Biochemist: The target is the methyl-accepting chemotaxis transducer/sensory box protein from Pseudomonas syringae group genomosp. 2.

Target sequence: MDLHSLMAAIDRSQAMIEFDLEGNILRANTNFLDCVGYRLDEVQGRHHRMFCTPEHASSVEYATFWEKLGKGAFDEGQYKRLGKNGREIWLQATYNPVFDEQGNPFKVVKFATDVTQQRKTNAEYEGKVAAIDRSFAEHHRVRPERPRAQRQRKLPQGAGLSSG

Starting binder: MDERLRREARRLIRLYEESVRRYGSPNPFVKELAEAVKTYSDDELLFLIARFIAEAPVSAYVVAIQIAELLERRLRR

Computed backbone of the complex, before any changes:
């Protein structure tokens, strides 16, 4: 199997979008486009902020998010996003820097899973259980997302093999 | 290209995950990977990429993409 065929296998199984280090969209695959409801020509060359509320897109938090990714940081979480016509969607996603042969980041690859229906179902259940008291205020921060005991964002300490 | 490369694939995935977990960035992994690419043949790198895709967690796909990028650059030389 050649390199092109191997990369196509990832493309078929994952919703994937690529950005430059400033958040401009380089490409998006069919799975991602279906998730957000856009055609490729409607997103290519535009900025990731097109999937965010205007409030978030203009925030310091959002600017910091892209600044850190542009320096090679990793991020993951559940993110509220906007699809075509303002449709609210929730993405479980990772933002993954990709590095050149000198060790410098040059693009960011995002893998995403649409969890909107899962969240809607969970919210309906939570509403029934907490009929008097709303327990699920449904806004998730861009980060952090890991459970308390597992929350971590780390830089290397020269560590060859290491395991949990 | 058999069990040795399967063990190597698992090692690289763990190194990636640990780098991200401890440091919030894959930088230590990238440094190790750059050295590893120098020691593996094109066929061995293709085997590793195929192995990562077969492992199926998202971190393995990221490792596959990173190796593919380095292999692609090497092939253009």

Structural biologist: Every structure and outcome here is computed, not measured.

Biochemist: What does Pro26Leu do to the binder?

Structural biologist: The modelled interface improves, making this mutant the current lead. In helix 2, proline lies against target Pro97 and Phe99. Leucine keeps both, reaches Phe74 and Asn96, and forms a backbone hydrogen bond with Gly72. Binder Asn27 also bonds to the target's Lys71 backbone. Leucine's reach probably helps, as may its backbone NH, which proline lacks.

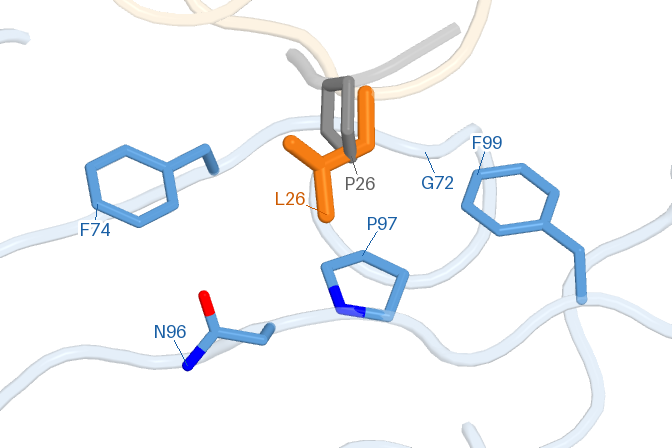
Pro26Leu beside target Gly72, Phe74, Asn96, Pro97 and Phe99, with the old side chain gray, the new orange and target residues blue. Throughout, dashed lines are the polar contacts of just the one model drawn; the text goes by what most predictions agree on, which may be fewer bonds.

Biochemist: And Ala68Val, in helix 4?

Structural biologist: The modelled interface deteriorates sharply. Either residue meets target Leu3 and Met7, but binder Ser25 and Leu26 lose their hydrogen bonds to target Gly72. Perhaps the extra bulk shifts the whole binder.

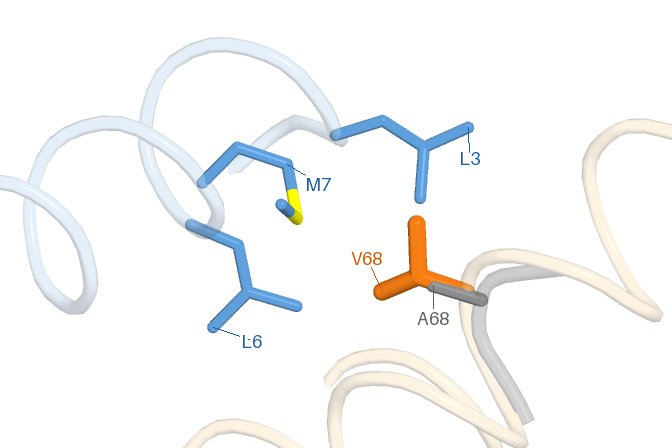
Ala68Val with target Leu3, Leu6 and Met7.

Biochemist: What about Glu17Gln?

Structural biologist: It leaves the modelled interface about the same, so the current lead stays. Neither side chain at this helix 1 position holds a lasting contact with the target, which suggests the charge matters little.

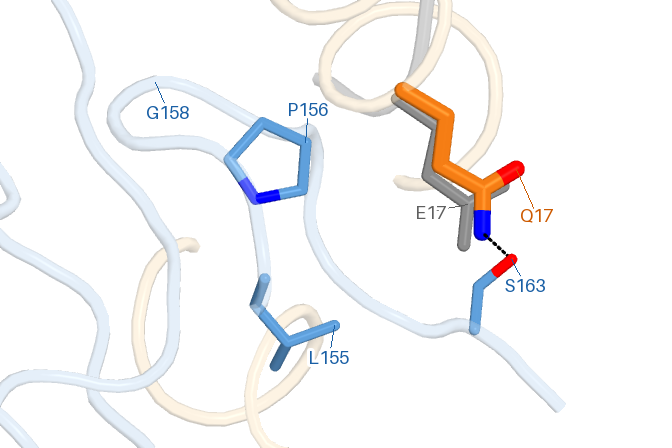
Glu17Gln with target Leu155, Pro156, Gly158 and Ser163.

Biochemist: How do Leu46Ala and Glu55Arg fare together?

Structural biologist: They bring a large deterioration in the modelled interface. Leu46 in helix 3 rests on target Leu3, whereas alanine only grazes Met1. Loop position 55 has no stable contact either way. Binder Tyr16, Gly24 and Ser25 also lose hydrogen bonds. Lost hydrophobic packing is a plausible cause, but the substitutions cannot be separated.

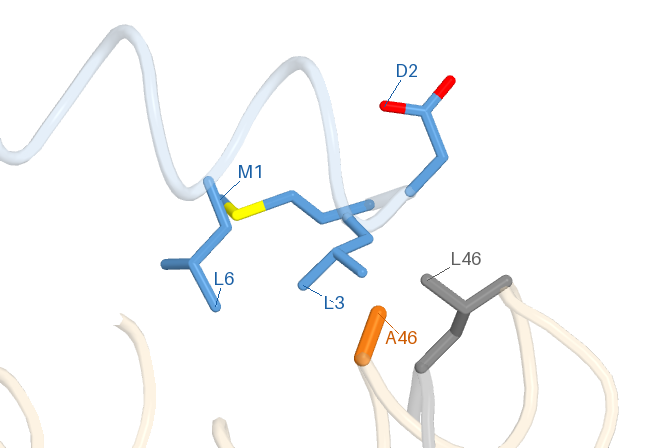
Leu46Ala with target Met1, Asp2, Leu3 and Leu6.

Biochemist: Ala50Phe with Glu69Met?

Structural biologist: The modelled interface deteriorates greatly. Position 50 in helix 3 still meets target Leu6, and position 69 in helix 4 still meets Val98 and Phe106. These unchanged contacts don't explain the result.

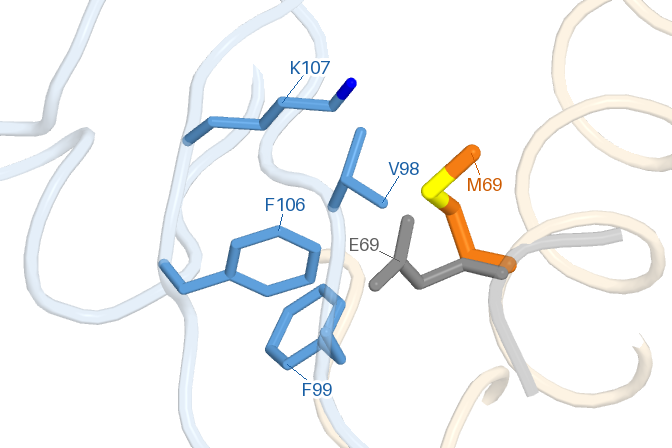
Glu69Met with target Val98, Phe99, Phe106 and Lys107.

Biochemist: What happens with Leu26Phe?

Structural biologist: The modelled interface deteriorates steeply. Phenylalanine touches target Gly72 and Phe99 but gives up Phe74, Asn96, Pro97 and the backbone hydrogen bond. Binder Ser25 and Asn27 lose their bonds too. The rigid ring apparently cannot settle where leucine does.

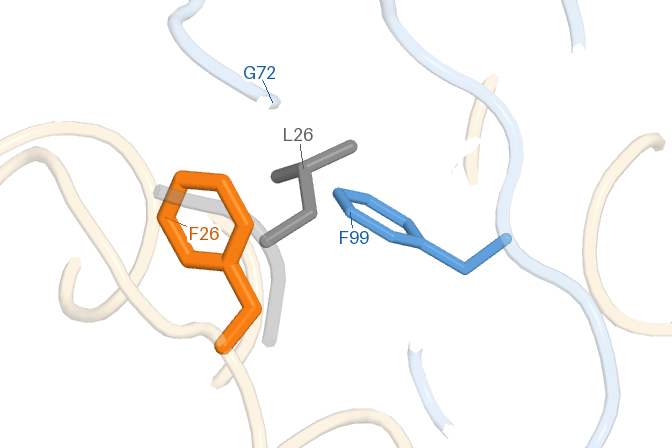
Leu26Phe with target Gly72 and Phe99.

Biochemist: And Ser25Tyr plus Asn27Trp, on either side of that position?

Structural biologist: Here the modelled interface deteriorates substantially. Ser25, in the loop before helix 2, hydrogen-bonds to the target's Gly72 backbone, while tyrosine merely lies along Lys71, Gly72 and Ala73. Tryptophan retains asparagine's bond to Lys71 and contact with Phe99. The missing bond or the combined bulk could be responsible.

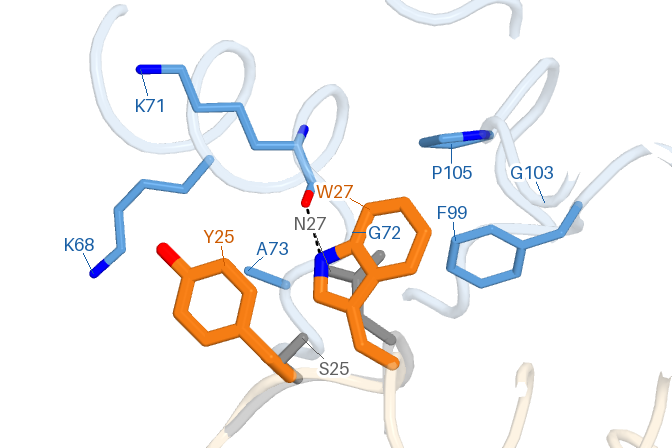
Ser25Tyr and Asn27Trp near target Lys71, Gly72, Ala73 and Phe99.

Biochemist: What comes of Pro57His with Val62Thr?

Structural biologist: The modelled interface is essentially unchanged, and neither is kept. Loop position 57 makes no persistent contact before or after. In helix 4, threonine keeps valine's contact with target Asn96 but loses Phe111. Binder Val58 gains target Thr94 and binder Tyr61 bonds to target Ser13, possibly compensating.

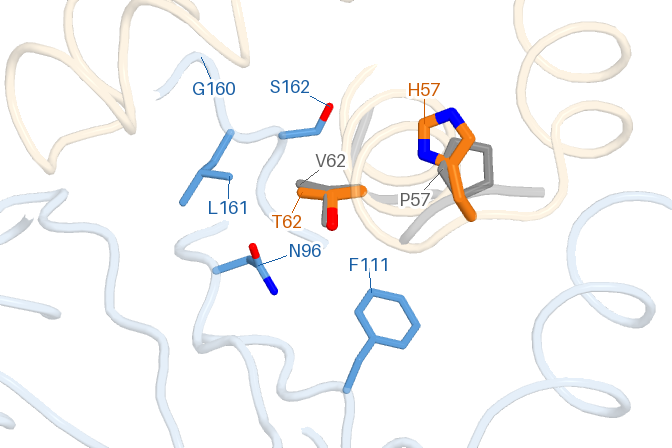
Val62Thr and Pro57His with target Asn96, Phe111 and Gly160 to Ser162.

Biochemist: Glu69Lys on its own?

Structural biologist: A large deterioration of the modelled interface follows. Lysine keeps target Val98, loses Phe106 and brings positive charge close to Lys107. Binder Asn27 and Gln66 also lose packing against target Phe99. Charge repulsion is a likely contributor.

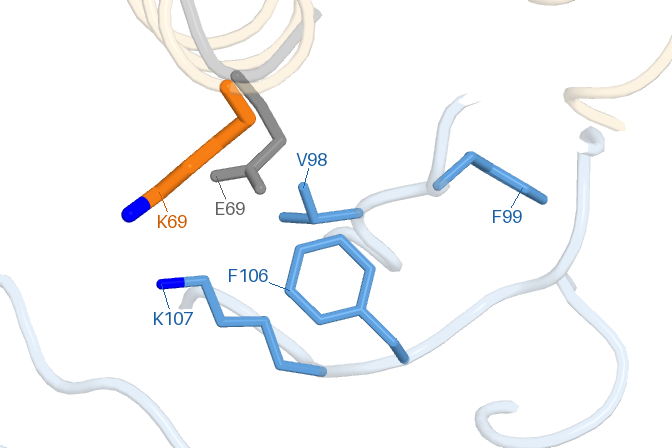
Glu69Lys with target Val98, Phe99, Phe106 and Lys107.

Biochemist: How about Leu26Ile and Ala68Leu?

Structural biologist: The modelled interface deteriorates heavily. Isoleucine only brushes target Gly72, abandoning leucine's other contacts, and binder residues 24 to 27 lose their hydrogen bonds. Leu68 meets target Leu3 and Met7, as alanine does. Branching next to the backbone may not suit position 26, but enlarging position 68 is already costly with valine, so either could be to blame.

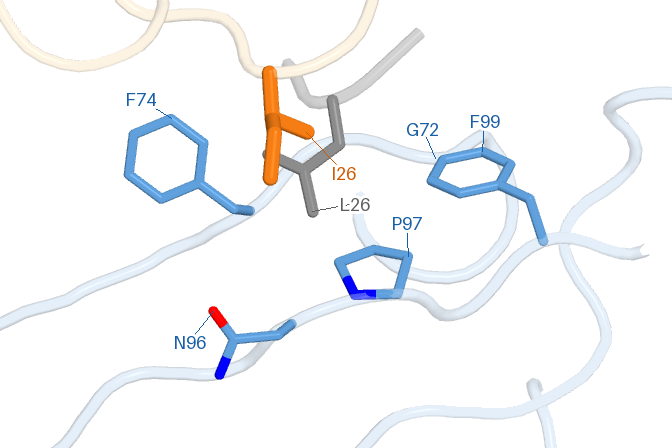
Leu26Ile with target Gly72, Phe74, Asn96, Pro97 and Phe99.

Biochemist: And Leu26Ala with Ile65Val?

Structural biologist: With this pair the modelled interface deteriorates severely. Ala26 retains only target Phe99. Ile65 in helix 4 sits against target Ile10 and Phe111, while valine just skims these and their neighbours. Both shorter side chains probably leave hydrophobic space unfilled, though their shares are unclear.

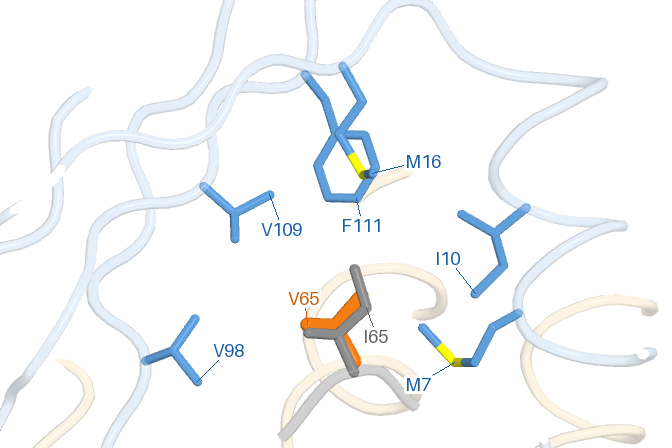
Ile65Val with target Met7, Ile10, Met16, Val98, Val109 and Phe111.

Biochemist: What do Asn27Val and Val30Ala do in helix 2?

Structural biologist: The modelled interface holds about level, so the current lead stands. Val27 trades the hydrogen bond to target Lys71 for contact with Gly72, and both positions still touch Phe99. That bond seems dispensable in this combination.

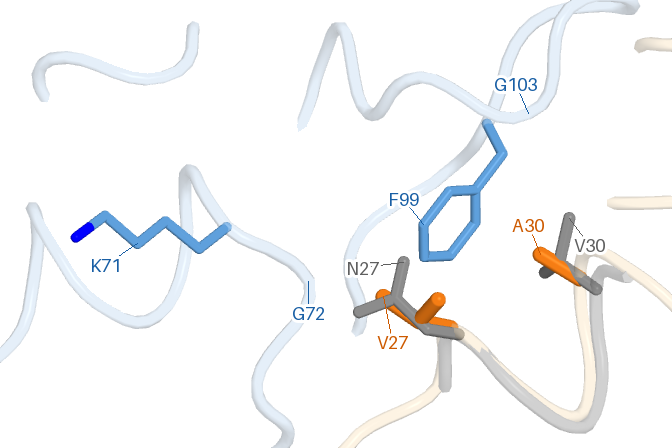
Asn27Val and Val30Ala with target Lys71, Gly72, Phe99 and Gly103.

Biochemist: Asn27Ser with Ile53Pro?

Structural biologist: The modelled interface deteriorates. Serine makes only glancing contact with target Lys71, Gly72 and Phe99, without asparagine's hydrogen bond. Ile53 covers target Leu6 and Ile10, and proline loses both. Proline might also distort helix 3, but neither substitution is isolated.

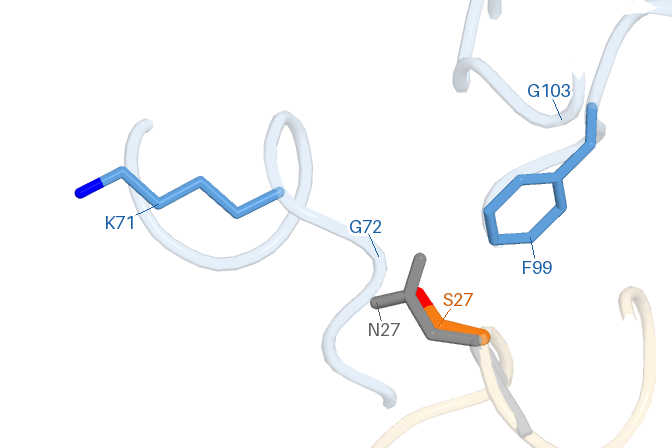
Asn27Ser with target Lys71, Gly72, Phe99 and Gly103.

Biochemist: And Asn27Ser paired with Tyr16Glu?

Structural biologist: This mutant's modelled interface also deteriorates. Tyr16 in helix 1 hydrogen-bonds to target Asn96, whereas glutamate finds no lasting partner. Ser27 touches target Phe99 without bonding to Lys71, and binder Val62 loses target Phe111. Since valine at 27 also lacks that bond with little effect, I suspect the missing tyrosine, though serine may contribute.

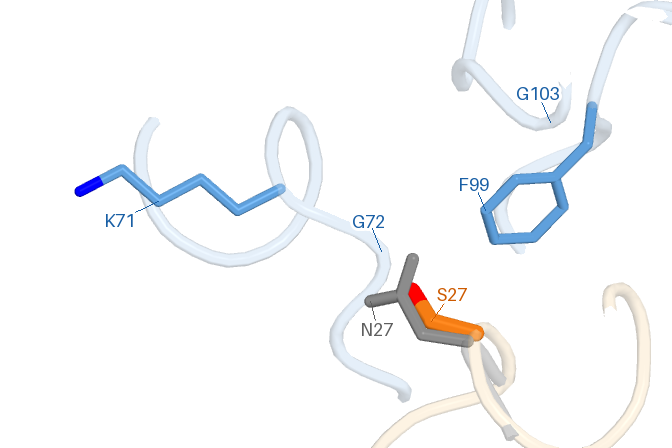
Asn27Ser in this pairing, beside target Lys71, Gly72, Phe99 and Gly103.

Biochemist: What about Val58Leu and Glu69Arg, both in helix 4?

Structural biologist: The modelled interface deteriorates by a wide margin. Leu58 meets target Phe111, as valine does. Arginine keeps target Phe106 and loses Val98, gaining a salt bridge to Glu101 and a hydrogen bond to the Phe99 backbone. Elsewhere, binder Asn27, Ala50 and Gln66 each lose a contact. The new polar interactions apparently fail to compensate, although Leu58 could share the blame.

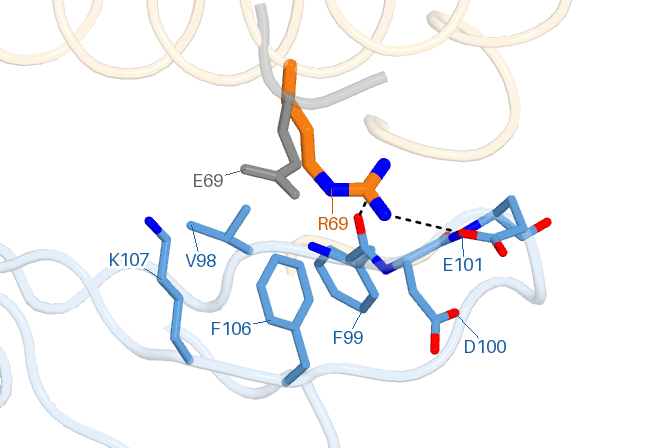
Glu69Arg with target Val98, Phe99, Asp100, Glu101, Phe106 and Lys107.

Biochemist: How does Ala34Ile with Val62Ala turn out?

Structural biologist: The modelled interface improves, and this mutant becomes the current lead. In helix 2, Ala34 has no regular partner, but isoleucine reaches target Glu101. Ala62 keeps target Asn96 and releases Phe111. Binder Gln66 gains target Val98, while binder Ala50 loses target Leu6. Added packing at 34 or a closer fit at 62 might explain it, but neither can be credited alone.

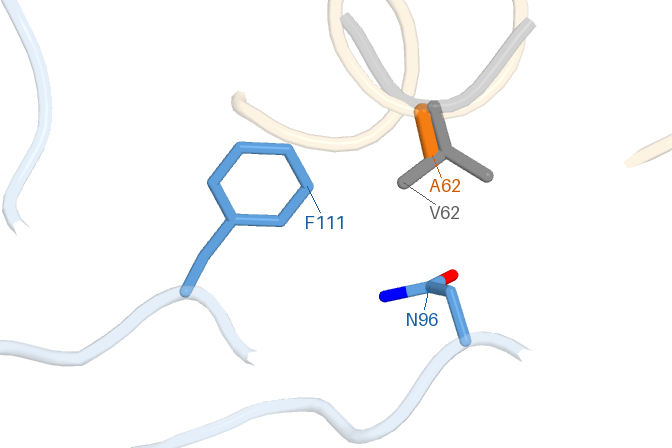
Val62Ala with target Asn96 and Phe111.

Biochemist: Which design is best overall?

Structural biologist: That one, carrying Pro26Leu, Ala34Ile and Val62Ala. Its modelled interface is confidently predicted and improves greatly on the start.

Final binder: MDERLRREARRLIRLYEESVRRYGSLNPFVKELIEAVKTYSDDELLFLIARFIAEAPVSAYAVAIQIAELLERRLRR

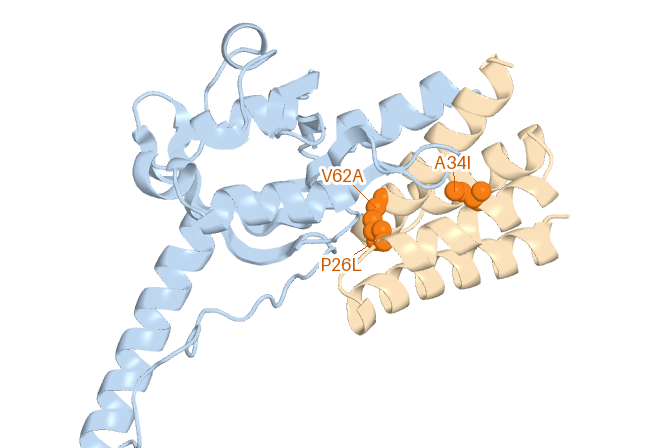
The final complex, with the target pale blue, the binder pale orange and side chains differing from the start as orange spheres.

Biochemist: So what does this target want from a binder?

Structural biologist: The predictions favor leucine at binder position 26, against target Phe74, Asn96, Pro97 and Phe99. Around it, binder Gly24, Ser25 and Leu26 hydrogen-bond to the backbone of the target's Gly72 to Phe74 loop, and binder Tyr16 bonds to target Asn96.

They also favor hydrophobic cover, with binder Leu46, Ile49 and Ile53 over target Leu3, Leu6 and Ile10, and binder Val58, Tyr61 and Ile65 around target Phe111. On the binder, keep alanine at 68 and glutamate at 69, and take Ile34 with Ala62 as a pair. Positions 17 and 57 look tolerant, as do 27 and 30 for valine and alanine together.

The predictions argue against an aromatic ring at 26, extra bulk at 68 and positive charge at 69, near target Lys107. Less certainly, because the evidence comes from paired substitutions, they disfavor shrinking 46 or 65, proline at 53, losing Tyr16, and large rings at both 25 and 27.